Design review of a nanobody against Algoriphagus ParE

The target is the plasmid stabilization system protein ParE from Algoriphagus, or possibly one domain of it. Its site is mostly helical, with hydrophobic patches lying among charged side chains. All structures and outcomes here are computed predictions, and none comes from an experiment.

Target sequence: MRIHFTEEAWNSLDKTTDFYLFELDIPAFIVDKIIRELLKKVQLLVENPYLGQKEPFLSHLGKNHRRIFYMNIKIIYRIEEDELYITDFFDSRQNPSKMKS

Starting nanobody: QVQLVETGGGLVQAGGSLRLSCAASGNISSIYLMGWFRQAPGKQRELVAAIFKSGRPAYADSVKGRFTISRDNTKGSVYLQMNSLKPEDTAVYYCAARSITDTVELNTYWGRGTQVTVSS

Here is the predicted structure of the unmutated complex.
């Protein structure tokens, strides 16, 4: 199963990284560890694509969005034509209306 | 594999300007973040500025308003325009890149550094 990061997922990762590095002043090597753990969670989905639970906030879209967690971050994804689409790295402390699909 | 080469360092008087360049080569399409770190003698390496895949720049508080990071996507180059330089900006400046591979692995690459010396 191939993994695709949507442009929105890349943008959310950029925003989270910016926030950790420059707003929270988390040392770069710690932010690196956080990103590596997020990516390990994404790798688990390749072998276990239904591991995540359905995402209730996006259920109205009818595209079967699913989620898994790392720390305060939801990794939002969907499966389409046997391919995995990562759509958001959503910080759960934000308003759910900002979630990307 | 990404290789980074810095240029543009040197000696400059306080209040002056320098422009650092970082040329990236290799698999540059996998780079999602590039930036500049600096290390002064006896200090830890610190993040100065970053430019994200989206093109959005970010800066440490100590350089906001004086430094500008930019990217030339056609050349795979990243630049740091340093204005109103202070002796406190004296350091070795390192270009860094983070890539995420097709196998979803994070890699970090470093240049060899370029010396910036600001005299009073």
């Amino acid at each position: 199963m191939r993994i695709h990061f949507t442009e929105e997922a890349w943008n959310s990762l950029d925003k989270t990284t910016d926030f950790y590095l420059f707003e929270l002043d988390i040392p770069a090597f710690i932010v690196d560890k956080i990103i590596r753990e997020l990516l390990k969670k994404v790798q688990l989905l390749v072998e276990n694509p239904y591991l995540g639970q359905k995402e209730p906030f996006l259920s109205h879209l009818g595209k079967n969005h699913r989620r898994i967690f790392y720390m305060n971050i939801k990794i939002i994804y969907r499966i389409e034509e046997d391919e995995l689409y990562i759509t958001d790295f959503f910080d759960s402390r934000q308003n759910p209306s900002k979630m990307k699909s | 594999q990404v290789q980074l080469v810095e240029t543009g360092g040197g000696l400059v008087q306080a209040g002056g300007s320098l422009r650092l360049s970082c040329a990236a080569s290799g698999n540059i399409s996998s780079i999602y973040l590039m930036g500049w770190f600096r290390q002064a003698p006896g200090k830890q390496r610190e993040l100065v500025a970053a430019i994200f895949k989206s093109g959005r720049p970010a800066y440490a508080d100590s350089v906001k308003g004086r430094f500008t990071i930019s990217r030339d996507n056609t050349k795979g180059s990243v630049y740091l325009q340093m204005n109103s330089l202070k002796p406190e900006d004296t350091a070795v400046y390192y270009c860094a890149a983070r890539s995420i591979t097709d196998t979803v692995e994070l890699n970090t690459y470093w240049g060899r550094g370029t010396q910036v010396t600001v005299s009073s």

Numbering is sequential along each chain, without an antibody scheme. Target residues are marked as ParE's, and all others belong to the nanobody.

In the starting model, CDR1 meets ParE Trp10, and CDR2 covers the helix from ParE Asp14 to Phe22. Framework residues Leu47 and Phe37 rest on ParE Leu21, Phe22 and Ala28, while CDR3 follows the helix from ParE Asp32 to Gln43. This design is the first baseline, and a mutant replaces the baseline only by outperforming it.

1. Arg56→Val/Ala58→Thr/Leu106→Phe underperforms in silico. In the baseline's CDR2, Arg56 forms a salt bridge with ParE Asp18 and Ala58 lies against ParE Phe22, while Leu106 in CDR3 rests on ParE Asp32, Ile35 and Arg36. The mutant cannot be placed reliably, so the lost charge and added bulk are only candidate causes.

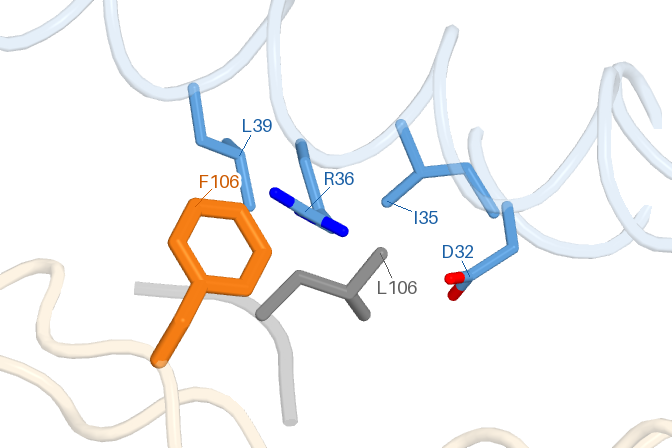
Leu106→Phe beside ParE Asp32, Ile35, Arg36 and Leu39, with the old side chain gray, the new one orange and target residues blue. The close-ups each come from a single predicted structure, whose polar contacts are dashed; only those that persist from model to model count as bonds in the text.

2. With Phe52→Thr/Ser54→Arg/Val104→Trp, predicted affinity decreases. In CDR2, Phe52 normally covers ParE Asp14, Thr17 and Asp18, and Ser54 hydrogen-bonds to ParE Asp14. Val104 in CDR3 sits among ParE Phe5, Leu39 and Val42, where tryptophan may be too large, but the new binding mode is uncertain.

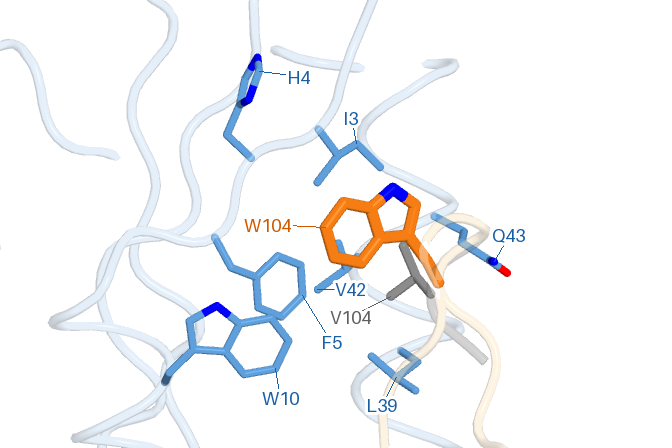
Val104→Trp among ParE Phe5, Leu39, Val42 and Gln43.

3. Phe52→Lys/Tyr59→His is strongly disfavored by the calculation. Tyr59 in CDR2 only grazes ParE Phe22, so suspicion falls on replacing the broad ring of Phe52 with a flexible, charged chain. Neither substitution is isolated, and no dependable structure shows whether lysine reaches the nearby aspartates of ParE.

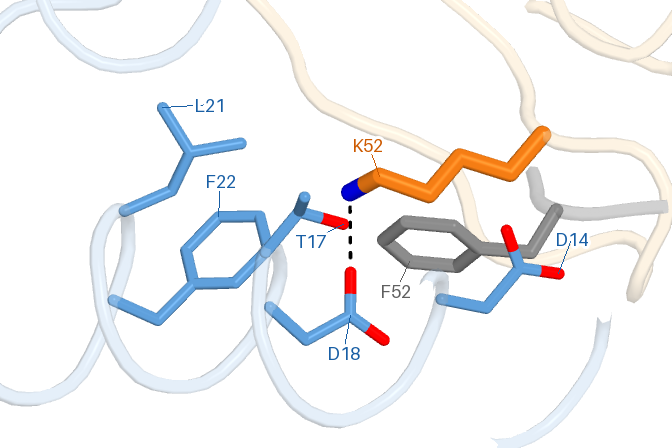
Phe52→Lys beside ParE Asp14, Thr17 and Asp18.

4. Computed binding goes down for Arg56→Gln/Tyr59→Phe/Ile100→Val. Glutamine lacks the charge that pairs Arg56 with ParE Asp18, valine shortens a CDR3 side chain lying against ParE Trp10 and Leu39, and the peripheral Tyr59 loses its hydroxyl. The complex is too uncertain to show which matters.

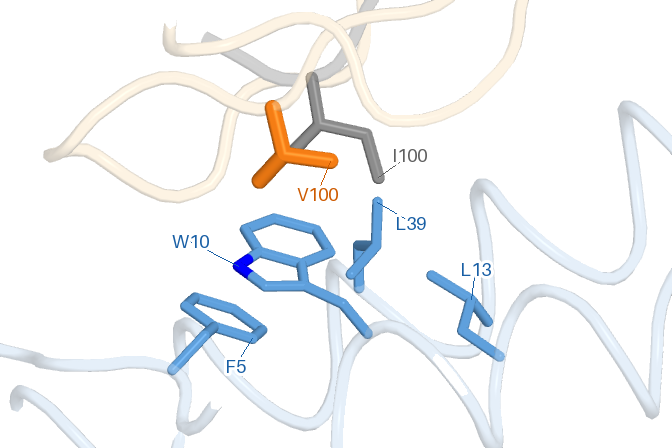
Ile100→Val near ParE Phe5, Trp10, Leu13 and Leu39.

5. Tyr32→Glu/Tyr59→Leu/Leu106→Pro underperforms by a wide margin in silico. Glutamate puts a charge where the CDR1 ring of Tyr32 meets ParE Trp10, and proline may distort CDR3 where Leu106 lies on ParE Ile35. Both explanations are inferences from the baseline, since the mutant has no trustworthy placement.

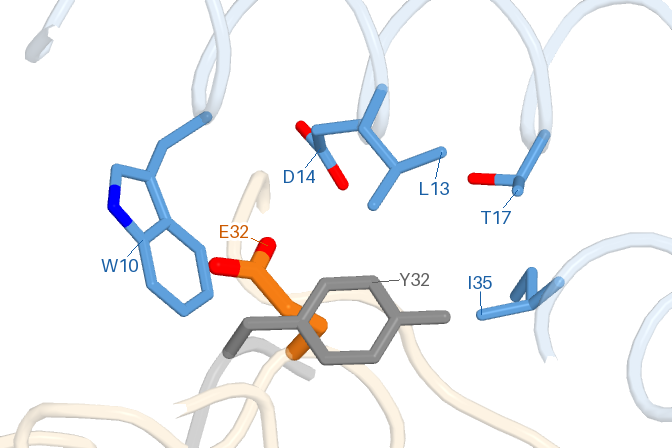
Tyr32→Glu beside ParE Trp10, Leu13 and Asp14.

6. Phe52→Trp alone decreases predicted affinity. Its new contacts cannot be assigned with confidence, but being aromatic is evidently not enough. The surface formed by ParE Asp14, Thr17 and Asp18 probably accommodates a phenyl ring better than the larger indole.

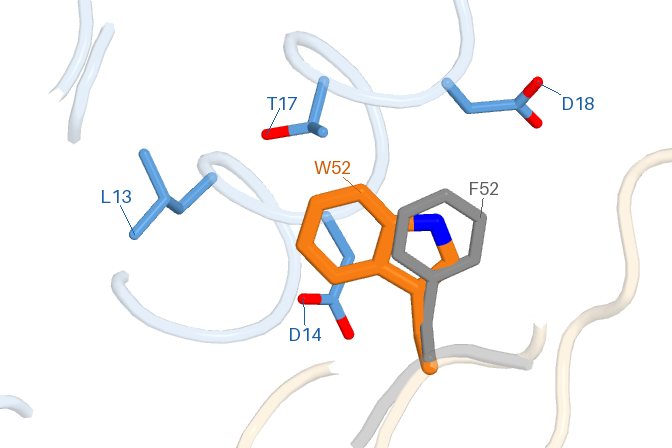
Phe52→Trp laid onto the earlier design's pose, beside ParE Asp14, Thr17 and Asp18.

7. Ala58→Gly is strongly favored by the calculation. Alanine presses against ParE Phe22, whereas glycine only brushes it and ParE Asp18. Phe52 now reaches ParE Phe22, and Lys53 gains a backbone hydrogen bond to ParE Asp14, suggesting that removing the methyl group lets CDR2 settle more closely. The gain comes even though Arg98 loses a hydrogen bond to the backbone of ParE Ala28 and Arg56 nears the like-charged ParE Lys15. This mutant becomes the baseline.

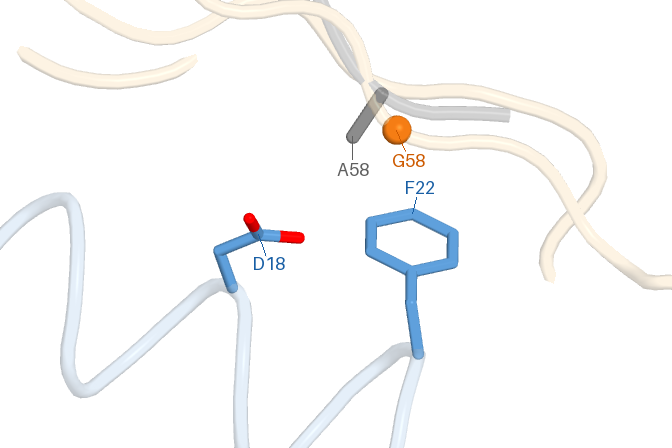
Ala58→Gly beside ParE Asp18 and Phe22.

8. For Arg56→Gly/Gly58→Arg/Leu106→Val, computed binding goes down sharply. The substitutions remove the side chain lying on ParE Asp18, put a long one beside ParE Phe22, and shorten the one against ParE Ile35 and Arg36. Crowding at position 58 is plausible, though no reliable complex confirms it.

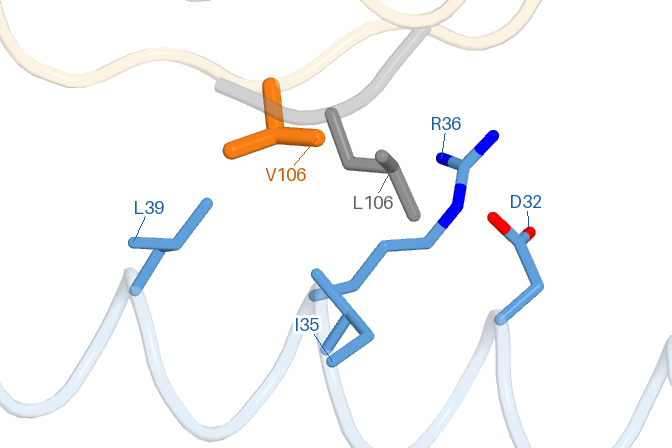
Leu106→Val near ParE Asp32, Ile35 and Arg36.

9. Phe52→Trp/Thr103→Ser/Glu105→Gln brings a large decrease in predicted affinity. In the baseline's CDR3, Thr103 bonds to ParE Gln43 through its backbone and Glu105 hardly meets the target. The mutant's geometry is unresolved, but tryptophan is the leading suspect, being already disfavored alone in mutant 6.

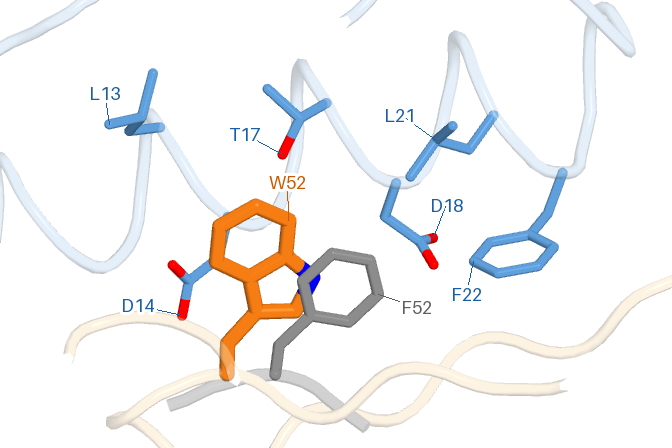
Phe52→Trp beside ParE Asp14, Thr17, Asp18 and Phe22.

10. Val104→Thr underperforms heavily in silico. Valine nestles among ParE Ile3, Phe5, Leu39 and Val42, with a backbone hydrogen bond to ParE Gln43. Threonine keeps only a glancing contact with that glutamine, and Lys53 and Thr103 also lose their backbone bonds to the target. Since valine and threonine are similar in shape, the likely cause is the cost of burying a hydroxyl in a hydrophobic patch.

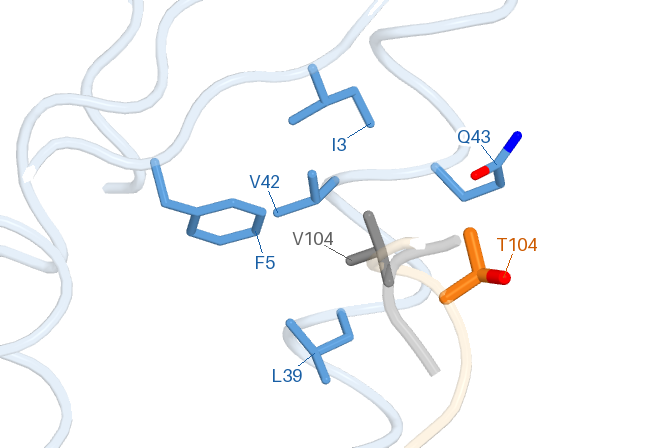
Val104→Thr with ParE Ile3, Phe5, Leu39, Val42 and Gln43.

11. The calculation strongly disfavors Gly58→Glu/Arg98→Ala. Alanine gives up the CDR3 salt bridge to ParE Asp32, and the nanobody shifts, bringing Glu58 against ParE Ala28 and Phe29. Tyr32 and Leu33 find new contacts around ParE Asp32, but Phe37 and Leu47 lose their hold on ParE Ala28, Leu21 and Phe22. The new contacts apparently fail to repay these losses.

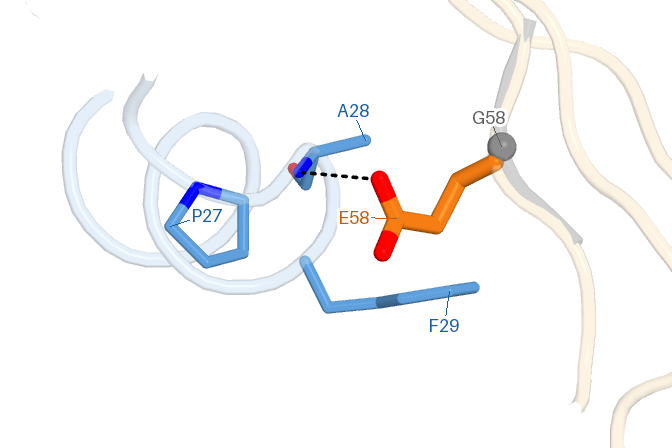
Gly58→Glu near ParE Pro27, Ala28 and Phe29, with the old binder laid onto the new pose.

12. Lys53→Ile/Thr103→Ser leaves predicted affinity about the same. Ser103 keeps the backbone hydrogen bond to ParE Gln43. Ile53 gives up lysine's contact with ParE Trp10 and its backbone bond to ParE Asp14, which suggests that these are dispensable. Neither substitution is carried forward from this mutant.

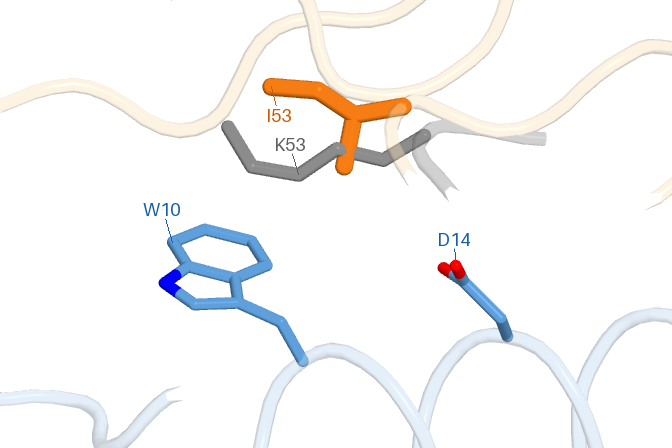
Lys53→Ile beside ParE Trp10 and Asp14.

13. With Ser54→Ala/Val104→Leu/Leu106→Phe, computed binding goes down steeply. Alanine lacks the hydroxyl that bonds to ParE Asp14, and the two larger CDR3 side chains may overfill the surface from ParE Ile35 to Val42. Without a credible model of the complex, these effects cannot be separated.

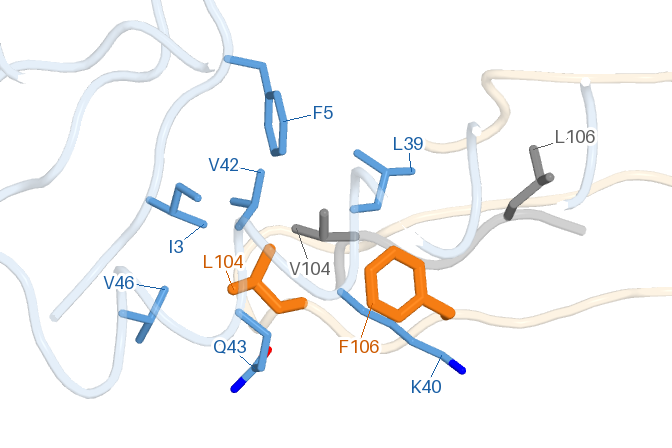
Val104→Leu/Leu106→Phe with ParE Phe5, Leu39, Val42 and Gln43.

14. Thr103→Asn is disfavored by the calculation. The backbone hydrogen bond to ParE Gln43 gives way to faint contacts with ParE Ile3 and Gln43, and Lys53 loses its bond to ParE Asp14. Since serine preserves the bond to ParE Gln43, a small hydroxyl side chain may help hold this loop in shape.

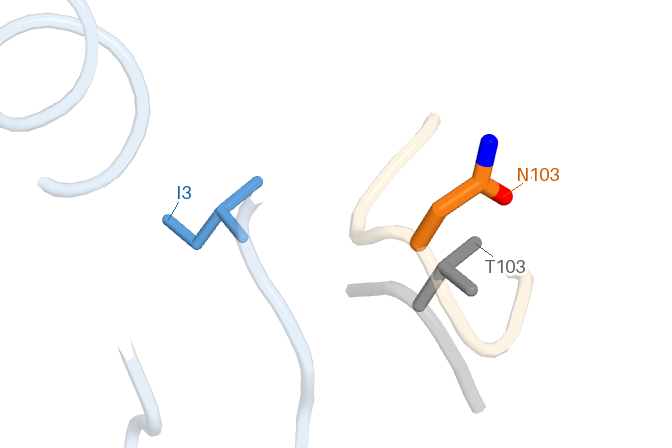
Thr103→Asn near ParE Ile3, with the old binder laid onto the new pose.

15. Predicted affinity increases with Lys53→Ile/Val104→Ala. Alanine no longer reaches ParE Ile3 and Phe5, but keeps its contacts with ParE Leu39 and Val42 and the backbone bond to ParE Gln43. Ile100 takes up contact with ParE Phe5, while Ile53 only skims ParE Asp14 and Phe52 leaves ParE Phe22. The neutral result of mutant 12 points toward alanine as the cause, without isolating it. Both substitutions enter the baseline.

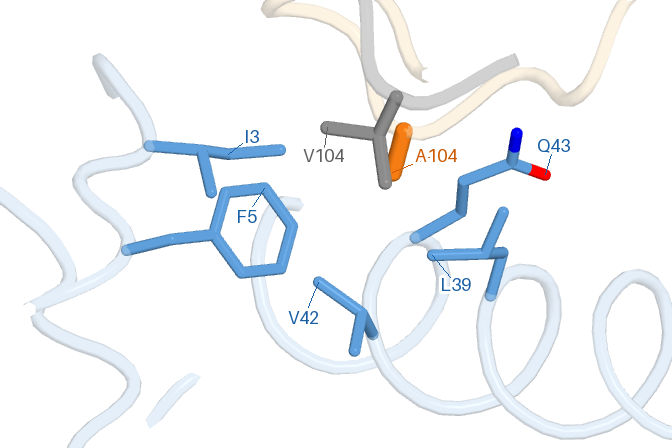
Val104→Ala with ParE Ile3, Phe5, Leu39, Val42 and Gln43.

16. Leu33→Val/Ser54→Asp/Asp102→Arg greatly underperforms in silico. Positions 33 and 102 are marginal contacts before and after, whereas Asp54 loses both of serine's hydrogen bonds to ParE Asp14. Tyr32 also parts from ParE Trp10, and Arg56 from ParE Lys15. Repulsion between Asp54 and the target's aspartates is a reasonable guess.

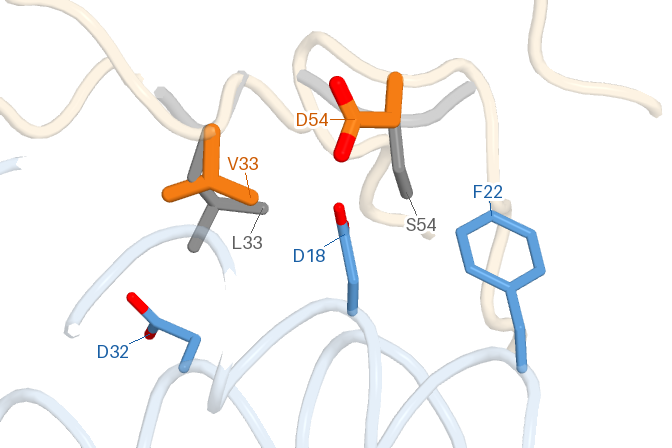
Ser54→Asp/Leu33→Val with ParE Asp18, Phe22 and Asp32, the old binder laid onto the new pose.

17. Gly58→Tyr/Arg98→Met sends computed binding far down. Methionine cannot form the salt bridge to ParE Asp32, and tyrosine adds a ring near ParE Phe22, where even alanine fares worse than glycine. Either could contribute, and the mutant finds no well-defined position on the target.

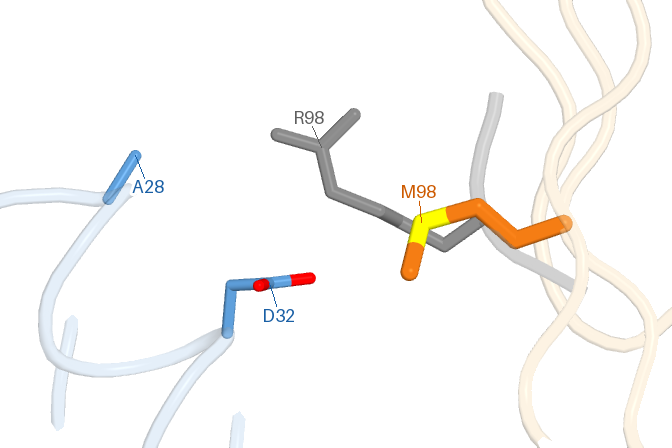
Arg98→Met beside ParE Ala28 and Asp32.

18. Tyr32→Trp/Arg98→Trp/Asp102→Ser outperforms the baseline in silico. Where tyrosine rests on ParE Trp10, Trp32 also spans ParE Leu13, Thr17 and Ile35 and hydrogen-bonds to ParE Asp14. Trp98 replaces the salt bridge to ParE Asp32 with a hydrogen bond, and Ser102 stays peripheral. Thr108 gains bonds to ParE Asp32 and Arg36, and the Leu106 backbone to the latter, while Ser54 loses its backbone bond and Ile100 leaves ParE Phe5. Indole, a broad ring with a hydrogen-bond donor, plausibly suits a hydrophobic surface edged by acids, though no single substitution can be credited. All three are kept.

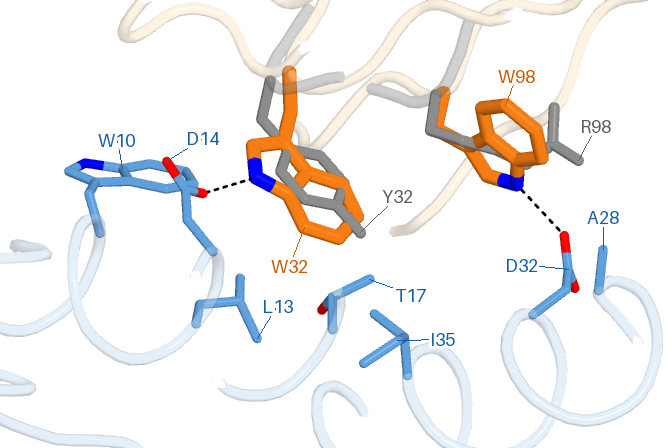
Tyr32→Trp/Arg98→Trp with ParE Trp10, Leu13, Asp14, Thr17, Asp32 and Ile35.

The best design overall is mutant 18, which carries Tyr32→Trp/Lys53→Ile/Ala58→Gly/Arg98→Trp/Asp102→Ser/Val104→Ala. It far outperforms the starting nanobody in silico, and its interface is predicted with confidence.

Final nanobody: QVQLVETGGGLVQAGGSLRLSCAASGNISSIWLMGWFRQAPGKQRELVAAIFISGRPGYADSVKGRFTISRDNTKGSVYLQMNSLKPEDTAVYYCAAWSITSTAELNTYWGRGTQVTVSS

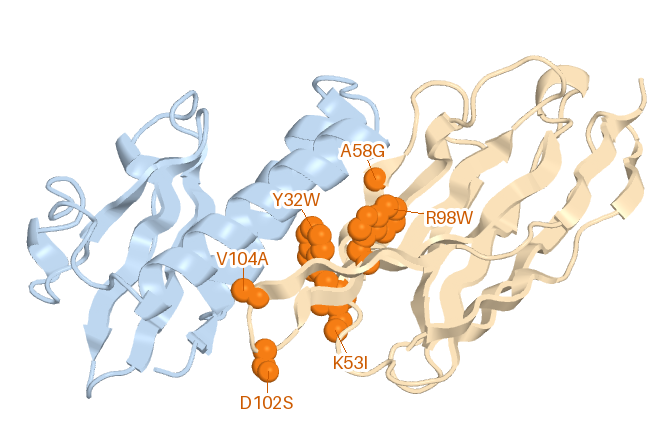
The whole final complex, with ParE pale blue, the nanobody pale orange and side chains that differ from the start as orange spheres.

Along the helix from ParE Trp10 to Phe22, the predictions favor tryptophan at nanobody position 32, phenylalanine at 52, serine at 54 to bond with ParE Asp14, and glycine at 58, the clearest single gain. Leu47, Ala50 and Phe37 supply nonpolar contacts around ParE Leu21, Phe22 and Ala28, though they are never varied.

Along the helix from ParE Asp32 to Gln43, they favor aliphatic Ile100 and Leu106, threonine or serine at 103, and a small nonpolar residue at 104. Hydrogen-bond donors at 98 and 108 meet ParE Asp32, and a positive charge at 98 appears optional. The support for Trp32 and Trp98 comes only from a combined mutant.

The predictions argue most directly against threonine at 104, tryptophan at 52, asparagine at 103 and even a methyl group at 58. Combined mutants also caution against bulk at 58 or 104, acids at 32 or 54, and replacing Leu106.